The target is a peptidase C39-like domain-containing protein from Burkholderia, possibly just one domain of it.

Target sequence: MVDVRLNVGLVDQSGVKMTKSGSKEVKNACWYAAACMVSYYFRPGPRRGIPKLWQADRGLPEARILELCAAEGLVPLDQPDKITPEWLAAVLTDSGPIWAAGHFLDEPGHVIVITGIQHSVVHYNDPEGPPARTMLLGTLDSGRWKPDGLLVKDPSRY

Starting binder: MTPKESALLDLRILAADNLDFHVEANRNSDPEETARKRAEFKKRFDKAISDFDQGKISLAEAERQATEVVISVNRAA

The site centers on the target's strand residues V121, H123 and R133 to L136, bordered by loops carrying L105, D106, H119, S120 and P130 to A132, and by T139 in a helix. The binder faces it with helices 1 and 3.

All structures and binding effects here are computed, not measured. Each round makes swaps in the parent, the best design so far, and is compared with it.

## Round 1

Problem: What does D10Q+R64Y do to the starting binder?

Solution: The modelled interface deteriorates sharply, and the binder cannot be placed reliably. Its D10 hydrogen-bonds to the target's H119 and the backbone of S120, while its R64 has no lasting contact. Longer, neutral glutamine may fit that loop poorly, but the swaps are not tested separately.

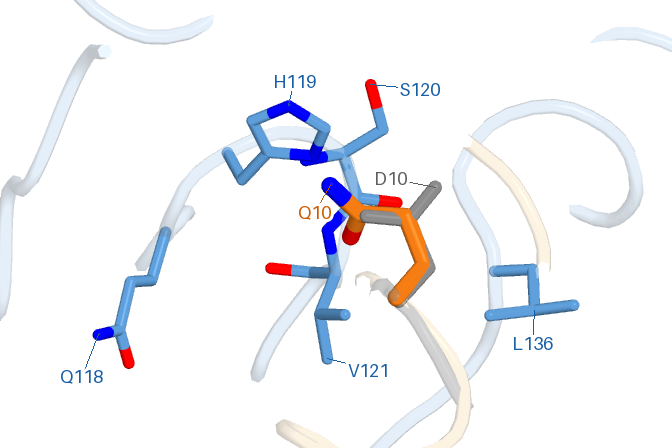
D10Q near the target's H119, S120 and V121, overlaid on the parent's pose, with the old side chain gray, the new one orange and target residues blue. Here and below, any dashes link polar atoms that lie close in one sampled model; the description keeps to bonds found in a majority of the models.

## Round 2

Problem: How does I13L+E63R+R64A fare?

Solution: It is predicted to bind far worse, with no dependable pose. In the parent, I13 rests on the target's V121, and E63 hydrogen-bonds to the target's T139 and L136 backbone. Arginine's side chain cannot accept such bonds, making the charge reversal a plausible cause.

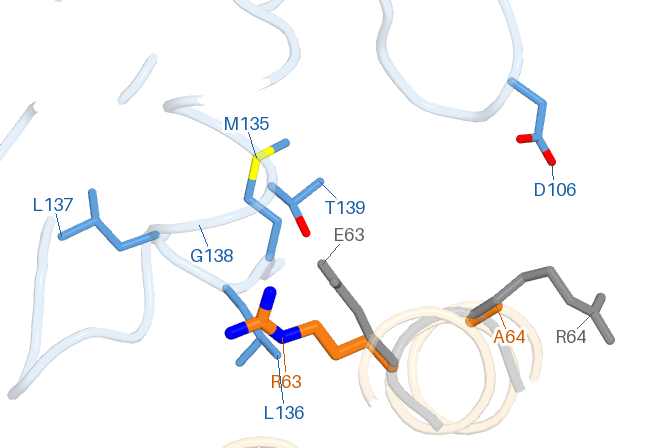
E63R+R64A near the target's D106, L136 and T139, overlaid on the parent's pose.

## Round 3

Problem: What happens with E63I, in helix 3?

Solution: This swap is predicted to destabilize the complex greatly, leaving the pose uncertain. Isoleucine might seem to suit the target's greasy M135 and L136, but it lacks glutamate's hydrogen-bonding oxygens. The polar contacts appear to matter more here.

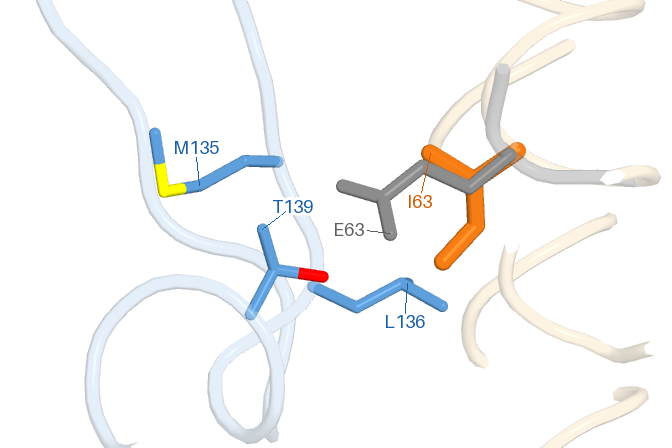
E63I near the target's M135, L136 and T139, overlaid on the parent's pose.

## Round 4

Problem: What is the effect of D17L+E63D+T67F?

Solution: The modelled interface improves, and this becomes the parent. The binder's D63 retains glutamate's hydrogen bonds on a shorter arm. F67 lies against the target's L105 and R133, where threonine only grazed R133 and T134. L17 gives up aspartate's hydrogen bond to the target's H123 and makes little contact. The binder's R64 also gains a salt bridge to the target's D106. Credit cannot be divided among the swaps.

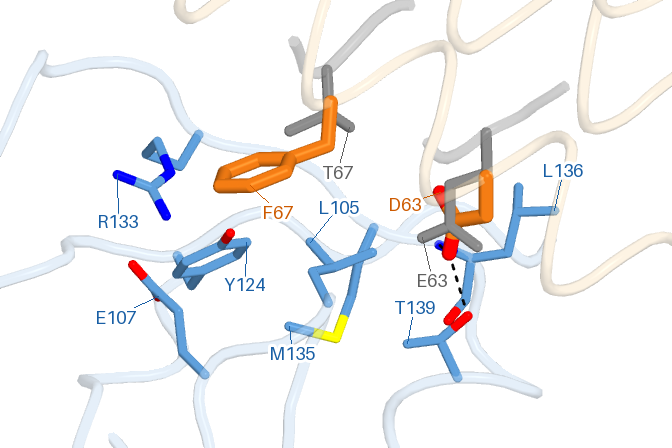
E63D+T67F with the target's L105, R133, L136 and T139.

## Round 5

Problem: How does F67E compare with the parent?

Solution: It is inferior by the score. Glutamate forms a salt bridge with the target's R133 and a hydrogen bond to Y124, but the ring's contact with L105 disappears, as does the bridge from binder R64 to target D106. The new polar bonds apparently fail to repay those losses.

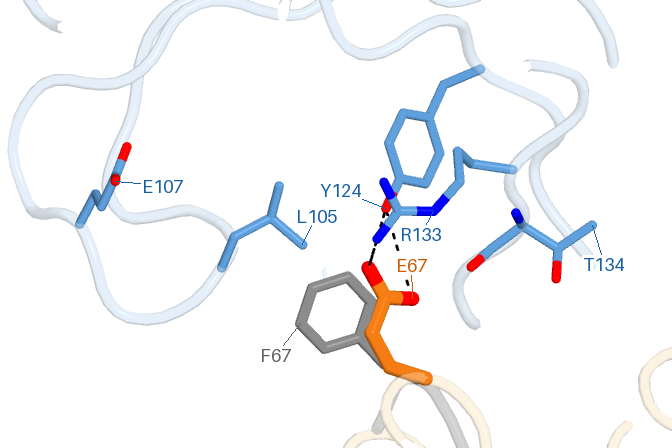
F67E with the target's L105, Y124 and R133.

## Round 6

Problem: What follows from L9M+L14I, both in helix 1?

Solution: The variant is predicted to bind worse. The binder's M9 keeps leucine's contact with the target's H119 and also reaches M1. I14 still meets the target's V121 and L136 but loses T134 and M135, perhaps because isoleucine branches closer to the backbone than leucine.

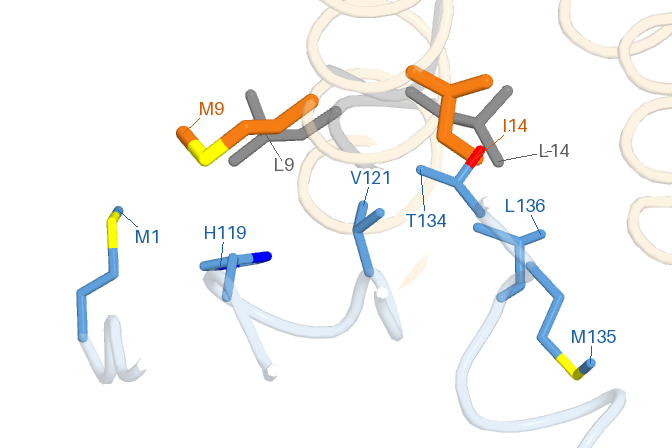
L9M+L14I with the target's M1, H119, V121 and T134 to L136.

## Round 7

Problem: How does the complex respond to F21I+L59Y?

Solution: The modelled interface deteriorates greatly. The binder's F21 covered the target's P131 and A132, whereas isoleucine only brushes A132. Y59 largely loses leucine's contact with the target's L136. Both swaps thin out nonpolar contact, so either could be responsible.

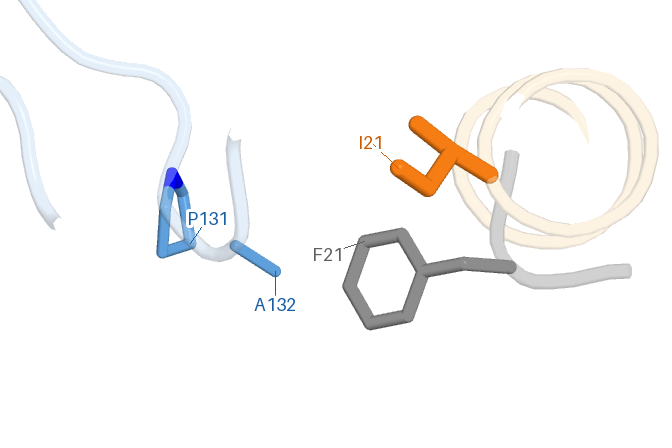
F21I with the target's P131 and A132.

## Round 8

Problem: What does L17M+D63A+F67Y do?

Solution: It is far inferior by the score, and no trustworthy pose emerges. Alanine cannot make D63's hydrogen bonds to the target's T139 and L136 backbone, echoing round 3. The effects of methionine near the target's H123 and tyrosine near L105 remain unresolved.

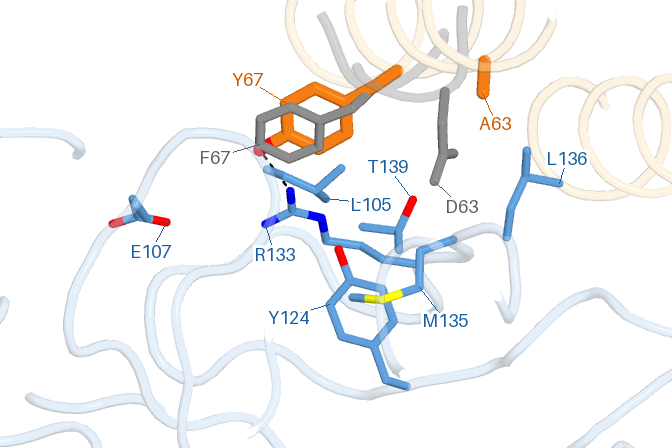
D63A+F67Y with the target's L105, R133, L136 and T139.

## Round 9

Problem: How does L14I+I71V fare?

Solution: Predicted binding is weaker. The binder's I14 again loses the target's T134 and M135, while the smaller V71 gives up a faint touch on R133. The repeated loss suggests that leucine's shape suits position 14, though L14I is never tested alone.

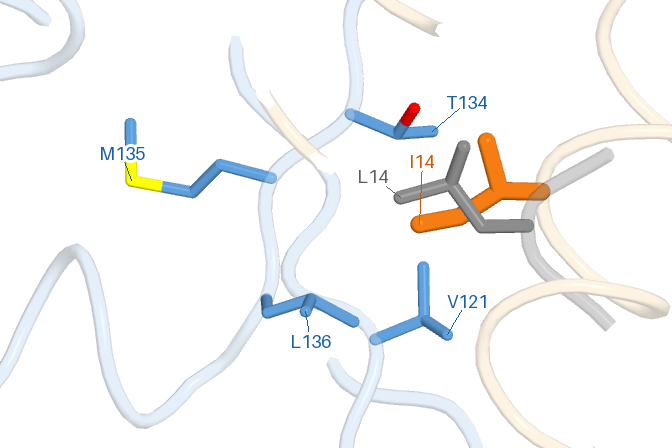
L14I with the target's V121, T134, M135 and L136.

## Round 10

Problem: What is the effect of L17H+R64I?

Solution: The pair is predicted to stabilize the complex and is carried forward. Where leucine scarcely reached, the binder's H17 lies against the target's H123 and T134 and hydrogen-bonds to the backbone of A132. I64 trades arginine's salt bridge for packing against the target's L105 as well as D106. Closer fit at either position could explain the gain.

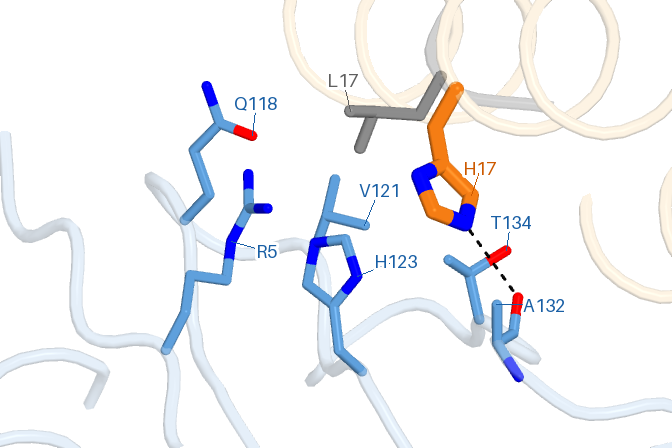
L17H with the target's H123, A132 and T134.

## Round 11

Problem: How does H17F+F67T compare with the parent?

Solution: It is superior by the score and becomes the parent. The binder's F17 forgoes histidine's hydrogen bond but covers the target's H123, A132 and T134. T67, the starting residue restored, keeps contact with the target's L105 while losing E107 and R133. A broad ring may matter more at 17 than at 67, though the swaps come together.

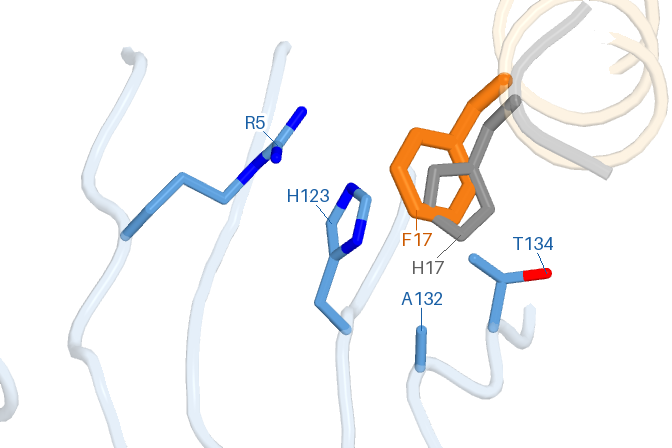
H17F with the target's H123, A132 and T134.

## Round 12

Problem: What happens with A16E+F17L+D63E?

Solution: The design is predicted to bind far worse. Binder position 16 stays clear of the target, and E63 preserves aspartate's hydrogen bonds but loses M135. L17 no longer reaches the target's A132, and the binder's H22 loses that residue too, suggesting that helix 1 sits less snugly.

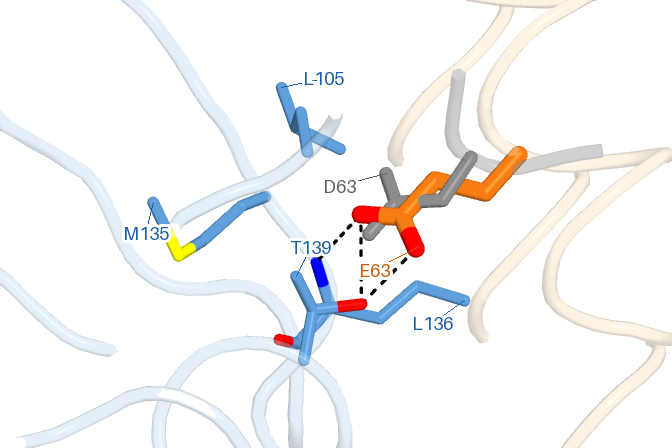
D63E with the target's L105, M135, L136 and T139.

## Round 13

Problem: What does F17L+D63E do without A16E?

Solution: Again the modelled interface deteriorates sharply, so A16E is not needed for the drop. Binder positions 17, 21 and 22 all lose contact or bonding with the target's A132. E63 stays hydrogen-bonded but leaves the target's L105 and M135.

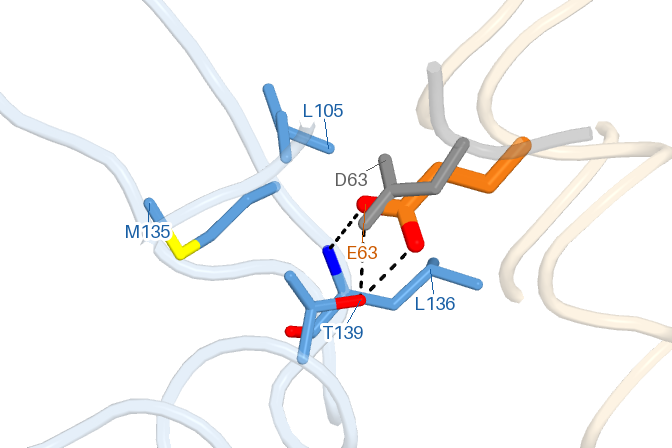
D63E with the target's L105, M135, L136 and T139.

## Round 14

Problem: And D63E on its own?

Solution: It is inferior by the score, though less so than with F17L, which implicates the lost ring in round 13. Glutamate keeps the hydrogen bonds, but binder positions 63, 64 and 67 all lose the target's L105. The extra methylene may push helix 3 away slightly.

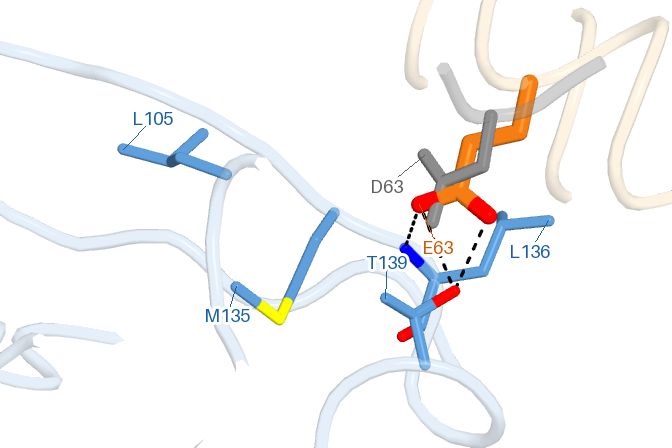
D63E alone with the target's L105, M135, L136 and T139.

## Round 15

Problem: How does D10T+I13N+T67D fare?

Solution: These swaps are predicted to destabilize the complex severely, and its arrangement becomes unreliable. They remove the carboxylate bonded to the target's H119 and S120, put a polar amide where isoleucine met V121, and bring charge near L105. Any of these could contribute.

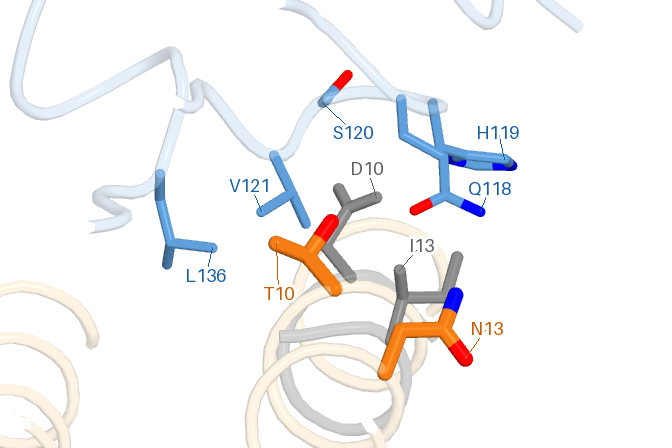
D10T+I13N near the target's H119, S120 and V121, overlaid on the parent's pose.

## Round 16

Problem: What is the effect of D63E+V73I?

Solution: Predicted binding is essentially unchanged, and the parent stays. E63 keeps its hydrogen bonds and, this time, the target's L105. Neither valine nor isoleucine at binder position 73 engages the target, so the contacts do not reveal how V73I might offset the penalty of round 14.

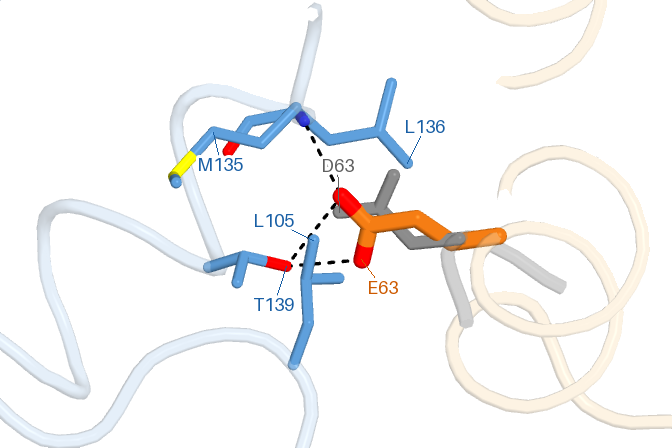
D63E with the target's L105, M135, L136 and T139.

## Round 17

Problem: How does F17L+I64R compare with the parent?

Solution: It is predicted to bind worse. The binder's R64 regains its salt bridge to the target's D106 but loses L105. L17 meets only the target's Q118, abandoning H123, A132 and T134. As in round 5, a salt bridge seems not to compensate for lost packing.

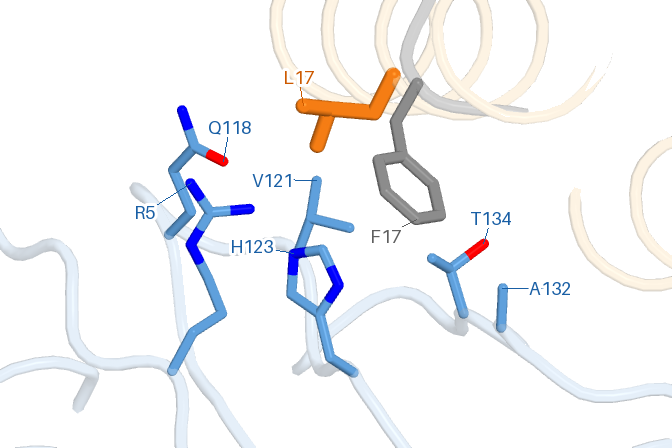
F17L with the target's Q118, H123, A132 and T134.

## Round 18

Problem: What happens with S72E, in helix 3?

Solution: The modelled interface improves, and the swap is kept. Neither side chain holds a contact with the target, but the pose shifts. The binder's S6 gains a hydrogen bond to the target's H119 and L9 reaches M1, while F17 and F21 leave A132. The effect appears indirect, and the contacts do not explain why the binder moves.

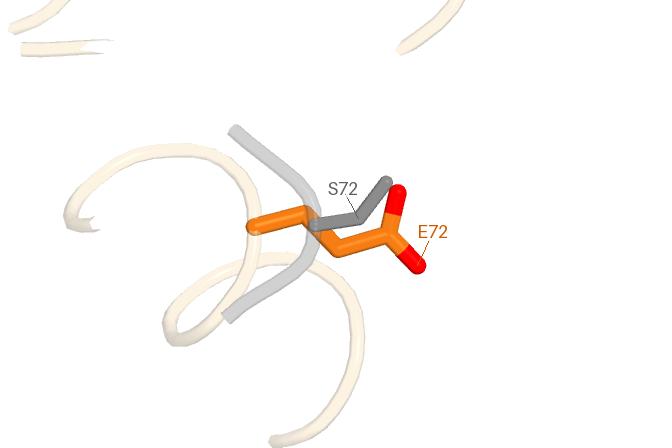
S72E with the old binder overlaid on the new pose, and no target residue near enough to draw.

## What the target wants

The round 18 design is the best overall. It differs from the start by D17F+E63D+R64I+S72E, is predicted to bind far better, and has a confidently modelled interface.

Final binder: MTPKESALLDLRILAAFNLDFHVEANRNSDPEETARKRAEFKKRFDKAISDFDQGKISLAEADIQATEVVIEVNRAA

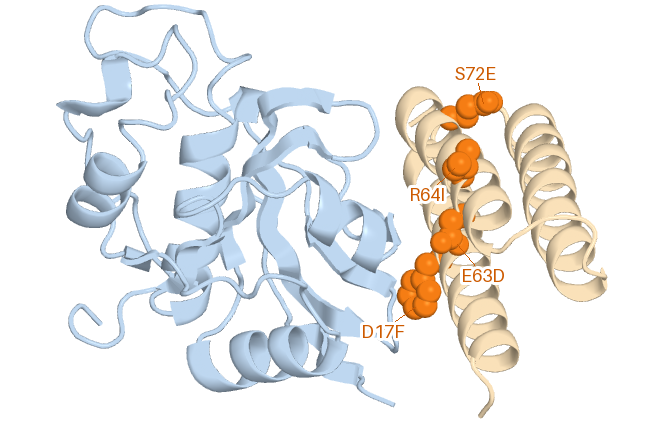
The final complex, with the target pale blue, the binder pale orange and the side chains that differ from the start as orange spheres.

On binder helix 1, the predictions favor polar anchors beside a nonpolar stripe. D10 hydrogen-bonds to the target's H119 and S120 backbone, S6 to H119, and N18 to T134. I13 covers the target's V121, and L14 spans V121 and T134 to L136. An aromatic ring is favored at 17, over the target's H123 and T134, and F21 rests on P130 and R133. Support for D10, I13, L14 and F21 comes only from combined swaps.

On helix 3, the predictions favor an acid at 63, preferably aspartate, although in the final pose it retains only packing against the target's L136. I64, T67 and E72 accompany the best result without firm contacts of their own in that pose. There, the binder's V70 and I71 cover the target's L105, N74 hydrogen-bonds to R133, and R75 forms a salt bridge with D106. Of these, only 71 is ever varied.

The predictions argue against a nonpolar or positive residue at 63, replacing the ring at 17 with leucine, isoleucine at 14, and giving up packing to gain a salt bridge.